The target is 5-hydroxyisourate hydrolase from Alphaproteobacteria: MAGFLTTHVLDTARGCPAEGLKIDLYRIEGKERIHLRSLTTNDDGRTDEQILPEGEFATGTYELVFHAGGYLRATGQAGADPLFLDEVPLRFGMSEADSHYHVPLLLSPYGYSTYRGS

The starting design is a 71-residue minibinder: SMSEKEAKRFIKERMKLLKEAEKAGDKEEMVKLFEEVLAVYQEFQGSEEVRNMAVGVFEYFERAFVRVMFQ

Predicted structure:
Amino acid sequence: MAGFLTTHVLDTARGCPAEGLKIDLYRIEGKERIHLRSLTTNDDGRTDEQILPEGEFATGTYELVFHAGGYLRATGQAGADPLFLDEVPLRFGMSEADSHYHVPLLLSPYGYSTYRGS
Amino acid sequence: SMSEKEAKRFIKERMKLLKEAEKAGDKEEMVKLFEEVLAVYQEFQGSEEVRNMAVGVFEYFERAFVRVMFQ
């Protein structure tokens, strides 16, 4: 059984899922940042497809870039230029070839939290 | 500094409080409780049991937070 990667974005300032937030996935190989996929969160704050599907999963170093700024502007939460949180990069390793990795983002205009779930 | 035994008890108590906060529709309290468990999760990275218990709280929070309608 192969692993896979999922996410979930919640807007903790507004108390709702973060719908319409763009996410980019990169694989990191040495100095290279290789773009793999772009997805946008649905009305539940998840993506309709796995961020990295079982058929494409490989262990390695990855980076999710959450485009918080576009979301915050679209929801009337942009209060400055530049925004404090515009792009939120999370770089992490996936070392378990058969595991579900869940990397959510709990977002507000001046802070965020993340953790590894399953 | 809390012991591993104390960390497990702390997480169990926060799960109960989180369920109560959800029932009350108190999203602000829910976020506060999540952050308290996250701090213990980060402190006890060397304990698989503490990590697993904390992740249980996080997974509950994610589902519960969506269920509580913003009012």
């Amino acid at each position: 059984m192969a692993g896979f990667l999922t996410t979930h974005v919640l807007d903790t300032a507004r108390g709702c899922p973060a719908e319409g937030l763009k996410i980019d996935l990169y694989r990191i190989e040495g100095k290279e940042r290789i773009h793999l996929r772009s997805l946008t969160t649905n009305d539940d704050g998840r993506t309709d497809e796995q961020i990295l599907p079982e058929g494409e999963f490989a262990t390695g170093t990855y980076e999710l870039v959450f485009h918080a700024g576009g979301y915050l502007r679209a929801t009337g939460q942009a209060g400055a230029d530049p925004l404090f949180l515009d792009e939120v990069p999370l770089r992490f390793g996936m070392s378990e070839a058969d595991s579900h990795y869940h990397v959510p983002l709990l977002l507000s205009p001046y802070g965020y939290s993340t953790y590894r779930g399953s | 500094s809390m012991s591993e035994k104390e960390a497990k008890r702390f997480i169990k108590e926060r799960m109960k409080l989180l369920k109560e906060a959800e029932k009350a529709g108190d999203k602000e309290e829910m976020v506060k409780l999540f952050e308290e468990v996250l701090a213990v999760y980060q402190e006890f990275q060397g304990s698989e049991e503490v990590r697993n218990m904390a992740v249980g709280v996080f997974e509950y929070f994610e589902r519960a937070f969506v269920r509580v309608m913003f009012q």

Every structure here is a prediction, and every outcome is inferred from those predictions rather than measured.

The site spans target strands bearing His8, Leu10, Gly15, Cys16, Pro17, His102 and Leu106, and loops bearing Asp43, Asp44, Arg46 and the tail from Tyr115 to Ser118. The binder meets it with its second and third helices. Helix 2 contributes Lys27, Val31, Phe34 and Tyr41, while helix 3 contributes Phe58, Glu59, Phe61, Glu62, Phe65 and Val66. Each variant is made from, and compared with, the best design so far, called the incumbent. All mutations are in the binder.

## Variant 1: F58I

F58I makes predicted affinity far lower. In the starting design, binder Phe58 rests against target Tyr115 and hydrogen-bonds to it through the backbone. With isoleucine, the binder cannot be placed reliably, so there are no new contacts to read. A side chain that branches close to the backbone may fit this helical position poorly.

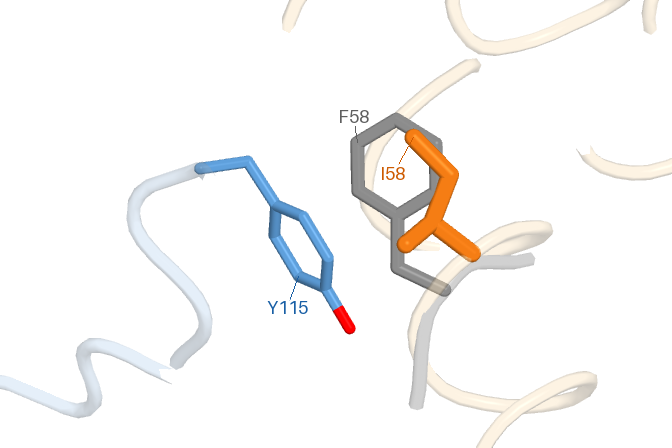
F58I beside target Tyr115, with the old side chain in gray, the new one in orange and the target in blue. Dashes in these pictures mark polar contacts in a single prediction; the text counts only contacts that most of the models share.

## Variant 2: M69A

With M69A, predicted affinity increases greatly. Binder Met69, near the end of helix 3, has no consistent contact with the target, whereas alanine sits against target Cys16. Binder Phe70 also comes into contact with target Pro17. The small side chain probably lets this end of the helix settle closer to the strand. This variant becomes the incumbent.

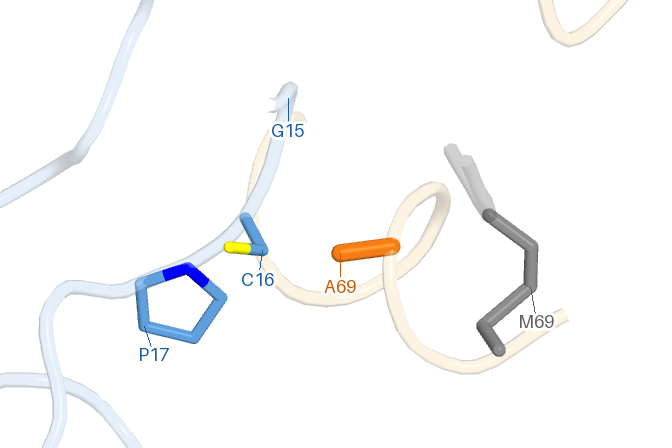
M69A with target Gly15, Cys16 and Pro17.

## Variant 3: F70H

F70H ranks better. The binder's phenylalanine leans on target Pro17, while the histidine hydrogen-bonds to target Asp44, which binder Val66 now touches too. Histidine keeps a flat ring but adds nitrogens that can donate hydrogen bonds, which plausibly suits an acidic loop. F70H is carried forward alongside M69A.

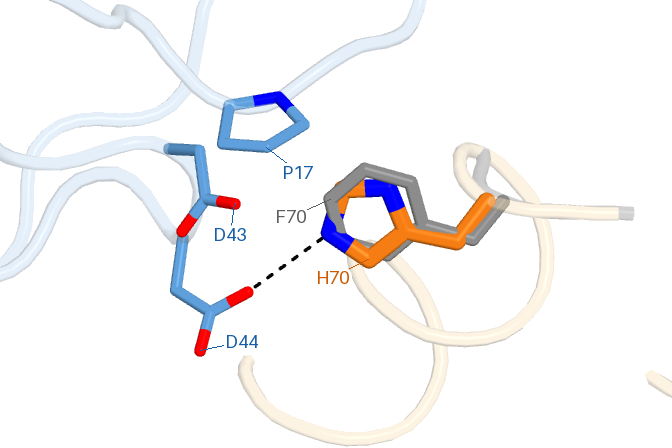
F70H near target Pro17, Asp43 and Asp44.

## Variant 4: A69T

Predicted affinity decreases with A69T. Threonine keeps alanine's contact with target Cys16, reaches target Pro17 and hydrogen-bonds to the backbone of target Gly15. However, binder Val66 loses its own contact with that proline. Since both methionine and threonine trail alanine, space here seems tight, and extra contacts at one position may cost a neighbour its fit. Alanine stays.

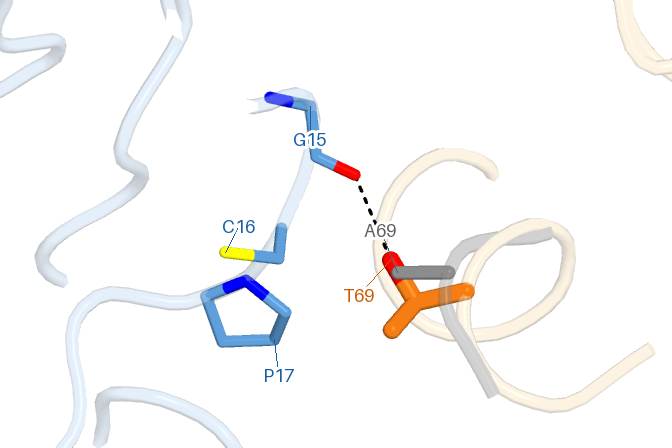
A69T against target Gly15, Cys16 and Pro17.

## Variant 5: F58A and F61Q

Together, F58A and F61Q rank far worse. In the incumbent, Phe58 covers target Tyr115, and Phe61 lies against target Leu10 and Leu106. Without these rings, the prediction gives no trustworthy arrangement of the complex. Loss of hydrophobic surface is a likely cause, though the cost cannot be divided between the mutations. Neither is kept.

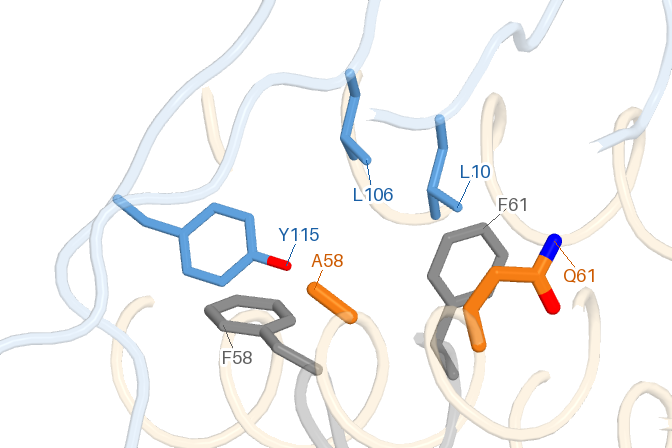
F58A and F61Q with target Leu10, Leu106 and Tyr115.

## Variant 6: F58Y

F58Y lowers predicted affinity. Tyrosine meets target Tyr115 as phenylalanine does, but its added hydroxyl finds no hydrogen bond on the target, and binder Val66 loses touch with target Asp44. An unpaired polar group may be unwelcome here, although the contacts do not settle the cause. The incumbent stands.

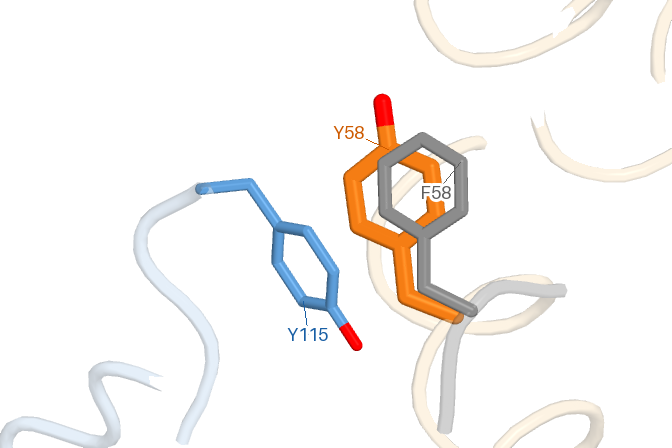
F58Y next to target Tyr115.

## Variant 7: F58M and R63D

Combining F58M with R63D gives much higher predicted affinity. Binder Met58 preserves the contact with target Tyr115. Binder Arg63 only grazes target Arg46, a like charge, whereas aspartate forms a salt bridge with it. The target's tail also gains partners: binder Tyr41 hydrogen-bonds to the backbone of Arg116, binder Val55 touches Tyr115, and the backbone of binder Glu59 bonds to that same tyrosine.

A flexible, unbranched methionine may let the tail seat better, and the charge reversal may relieve repulsion, but this variant cannot separate the effects. Both mutations enter the incumbent.

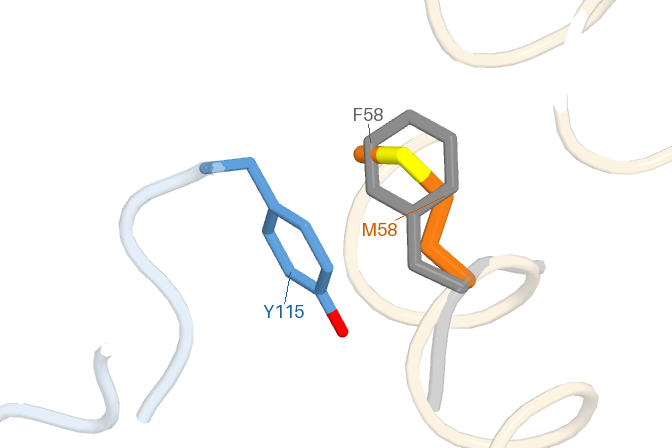
F58M beside target Tyr115.

## Variant 8: M58L and E59D

The pair M58L and E59D ranks worse. Leucine still touches target Tyr115. Binder Glu59 lies against that tyrosine and bonds to it through the backbone, whereas the shorter aspartate engages only target Ser118. Binder Leu38 takes over from Val55 in touching the tyrosine, and binder Glu62 loses target Leu10. Reduced reach at position 59 could explain the shift, but the leucine may contribute. Both are dropped.

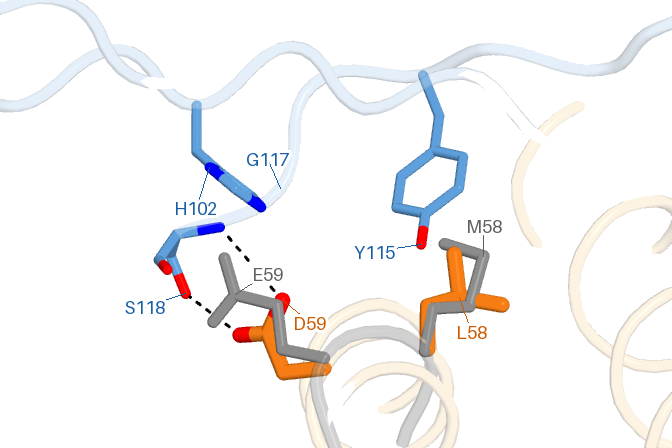
E59D and M58L with target His102, Tyr115, Gly117 and Ser118.

## Variant 9: K27R and E59D

Predicted affinity is lower for K27R with E59D. On binder helix 2, arginine reproduces lysine's contact and hydrogen bond with the backbone of target Gly15. Binder Asp59 again leaves target Tyr115 and holds only Ser118, with the same rearrangements elsewhere as in the previous variant. The repetition points to the shared E59D, although it is not tested alone. The incumbent is unchanged.

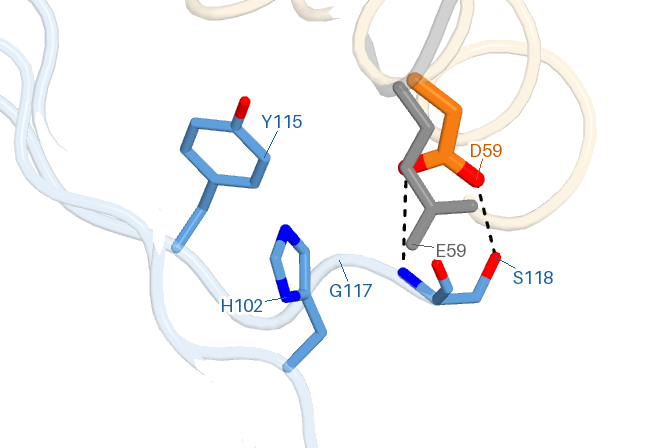
E59D among target His102, Tyr115, Gly117 and Ser118.

## Variant 10: Y41E

Y41E leaves predicted affinity about the same. Binder Tyr41, on helix 2, touches target Tyr115 and bonds to the backbone of target Arg116, while glutamate makes no lasting contact. Binder Arg51 now sits near that like-charged arginine, and binder Glu62 gains packing against target Tyr115. The binder's tyrosine thus appears dispensable in this setting, but with no gain from replacing it, it stays.

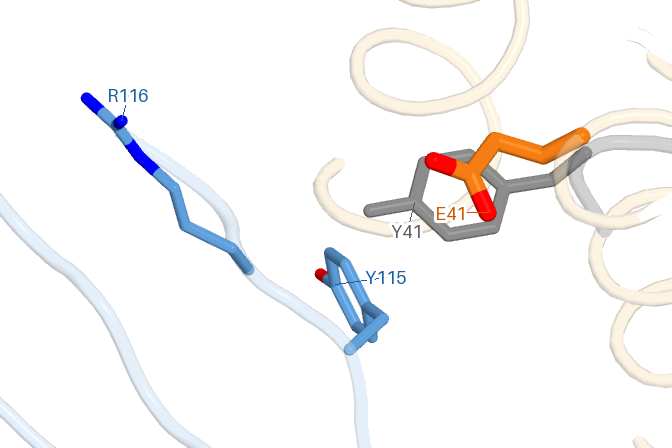
Y41E near target Tyr115 and Arg116.

## Variant 11: V66M

V66M decreases predicted affinity. Binder Val66 fits against target Pro17 and Asp44. Methionine keeps the aspartate contact but trades the proline for target His8, and binder His70 loses a hydrogen bond it makes in the incumbent to the backbone of target Asp43. The longer side chain may nudge the helix end away from the acidic loop. Valine is retained.

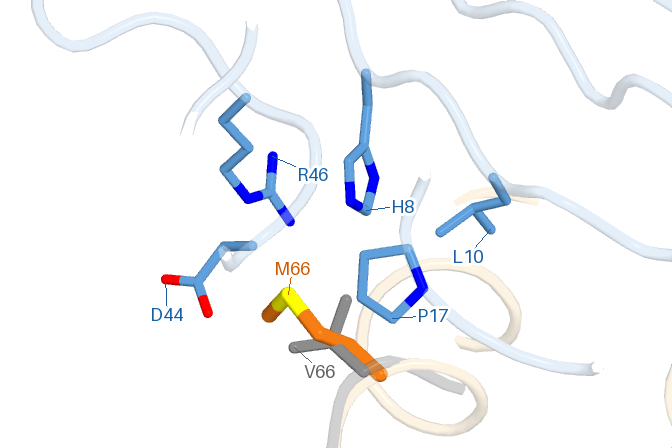
V66M with target His8, Leu10, Pro17, Asp44 and Arg46.

## Variant 12: E62N

With E62N, predicted affinity is far lower. Binder Glu62 hydrogen-bonds to target His8, His102 and Tyr115 while nestling against His8, Leu10 and Pro104. Asparagine retains only the leucine contact and the bond to the tyrosine. Binder Met58 gains a backbone bond to target Tyr115, but binder Glu59 loses its own, and binder Tyr41 loses its bond to target Arg116. Shorter and uncharged, asparagine apparently cannot bridge the histidines, so glutamate stays.

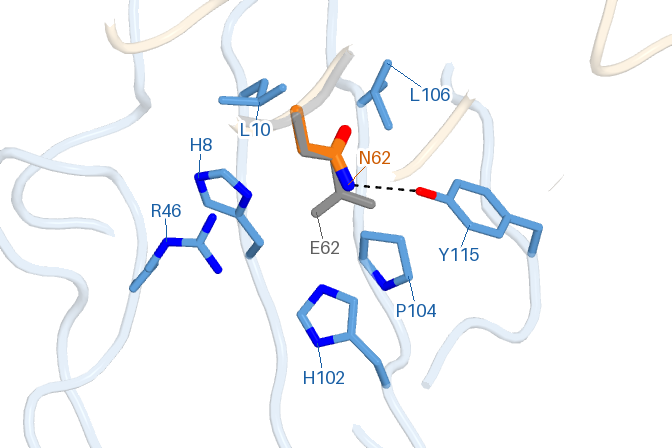
E62N surrounded by target residues including His8, Leu10, His102, Pro104 and Tyr115.

## Variant 13: H70K

H70K ranks about level with the incumbent. Histidine hydrogen-bonds to target Asp44 and the backbone of target Asp43, while lysine forms salt bridges with both residues. Either way of meeting the acidic loop seems adequate, perhaps because exposed salt bridges gain little in competition with water. Histidine remains.

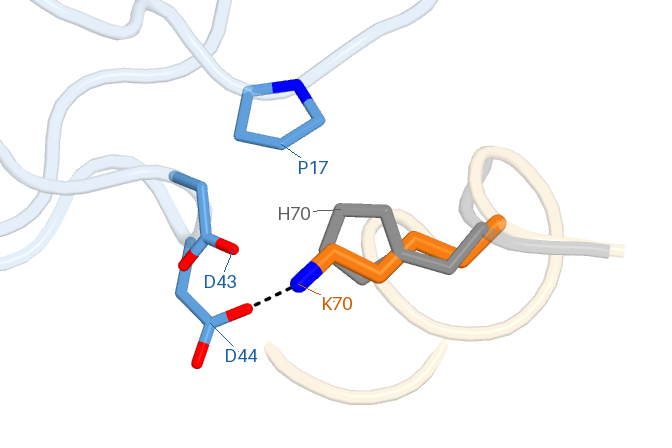
H70K beside target Pro17, Asp43 and Asp44.

## Variant 14: V55M and F61K

V55M plus F61K sharply decreases predicted affinity. Binder Val55 touches target Tyr115 and Gly117, but methionine keeps only the glycine. Binder Lys61 still meets target Leu10 but loses the phenylalanine's contact with target Leu106. Elsewhere, binder Val31 leaves target Thr12 and binder Glu59 leaves target Tyr115, and new contacts such as binder Ala69 with target Pro17 do not compensate. A charge on the leucine patch is a plausible cause, though neither mutation is isolated. Neither goes forward.

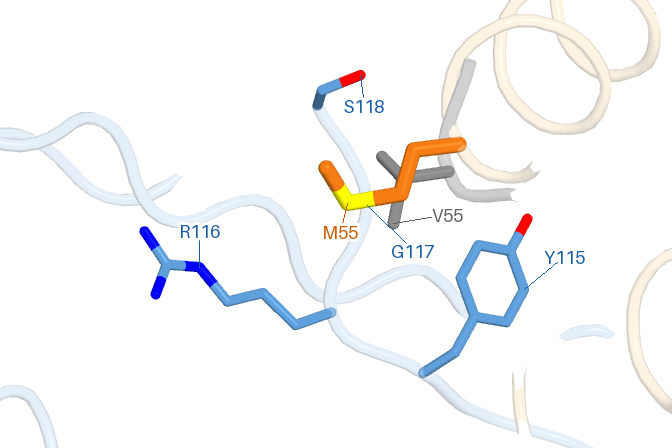
V55M along target Tyr115, Arg116, Gly117 and Ser118.

## Variant 15: D63V

Predicted affinity is essentially unchanged by D63V. The salt bridge from binder Asp63 to target Arg46 disappears, and valine makes only glancing contact. This suggests that the bridge itself explains little of the gain in variant 7. That gain may come from binder Met58, from removing binder Arg63, or from both. The incumbent keeps aspartate.

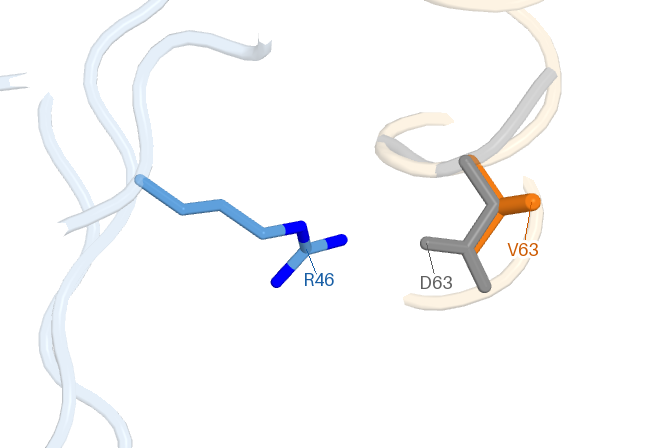
D63V facing target Arg46.

## Variant 16: F65Y

F65Y ranks about the same. Both rings lie against target Leu10, Gly15 and Cys16, and the hydroxyl adds no bond to the target. The same substitution ranks worse at binder position 58, so position 65 presumably offers the hydroxyl more room or more access to water. Phenylalanine stays.

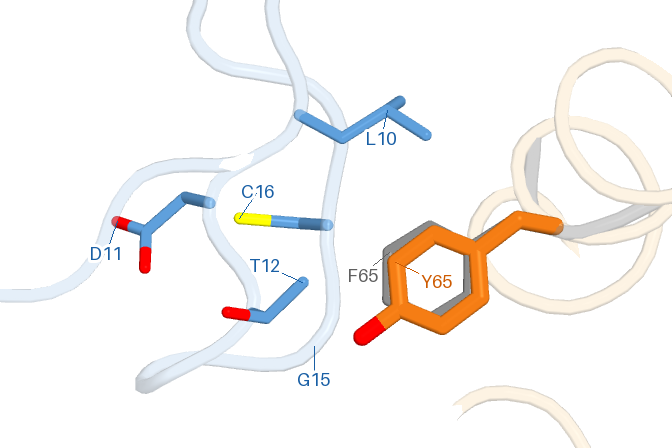
F65Y with target Leu10, Asp11, Thr12, Gly15 and Cys16.

## Variant 17: E59Q

With E59Q, predicted affinity holds roughly steady. Glutamine preserves glutamate's packing and backbone bond with target Tyr115 and its bond to the backbone of target Ser118, and it also touches target Gly117. Read beside the aspartate variants, this suggests that length matters more than charge here. The mutation is not adopted.

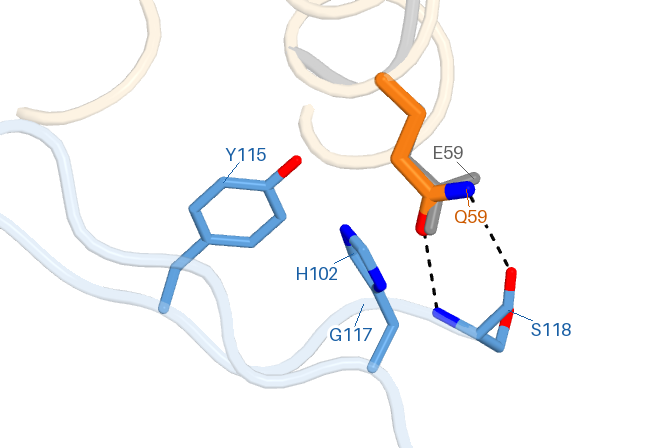
E59Q near target His102, Tyr115, Gly117 and Ser118.

## Variant 18: Y41Q and E59Y

The variant carrying Y41Q and E59Y ranks worse. Binder Gln41 gives up the contacts with target Tyr115 and Arg116. Binder Tyr59 loses glutamate's hydrogen bonds and merely brushes target His100, Gly117 and Ser118. Binder Leu38 replaces Val55 against target Tyr115, binder Glu62 leaves target Leu10, and binder Arg51 bonds to the backbone of target Ser118 while nearing the like-charged Arg116. Because Y41E is tolerated, the bulky ring at position 59 is the likelier cause, though this is not shown directly. Both are set aside.

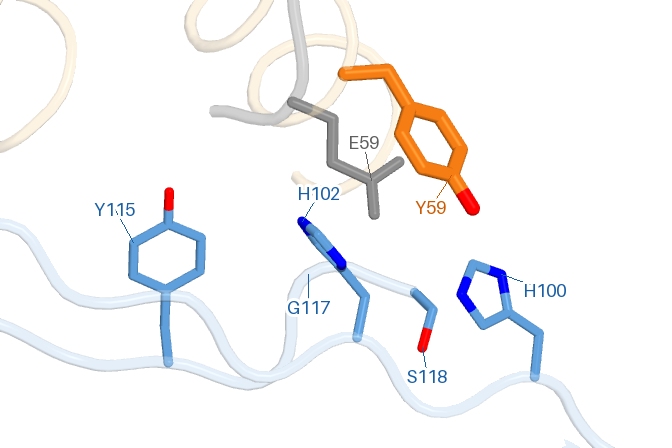
E59Y with target His100, His102, Tyr115, Gly117 and Ser118.

## The final design

The best design overall is variant 7, carrying F58M, R63D, M69A and F70H: SMSEKEAKRFIKERMKLLKEAEKAGDKEEMVKLFEEVLAVYQEFQGSEEVRNMAVGVMEYFEDAFVRVAHQ

Its predicted affinity is far higher than that of the starting design, and its interface is modelled with confidence.

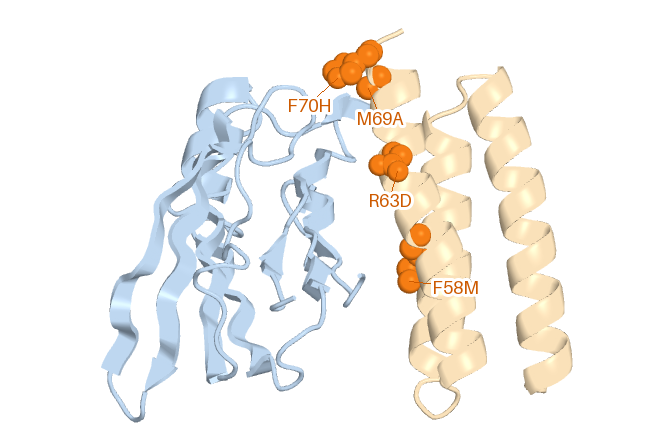
The final complex, with the target in pale blue, the binder in pale orange and the side chains that differ from the start as orange spheres.

## What this target wants

The predictions favor an interface carried mainly by binder helix 3. At its centre, Glu62 supplies a carboxylate long enough to join target His8, His102 and Tyr115. Beside it, binder Phe61 covers target Leu10 and Leu106, and either phenylalanine or tyrosine serves at position 65. Helix 2 adds contacts through Lys27, Val31, Phe34 and the apparently replaceable Tyr41.

Against the target's tail, the favored binder has valine at 55, methionine at 58, and glutamate or glutamine at 59. Near target Cys16 and Pro17, compact side chains rank best: valine at 66 and alanine at 69. Histidine or lysine at 70 suits the target's acidic loop, while position 63, facing target Arg46, accepts aspartate or valine.

The predictions disfavor asparagine at 62, isoleucine or tyrosine at 58, and larger side chains at 66 or 69. On the less direct evidence of paired mutations, they also argue against polar or charged residues at 61, shorter or bulkier ones at 59, and possibly arginine at 63.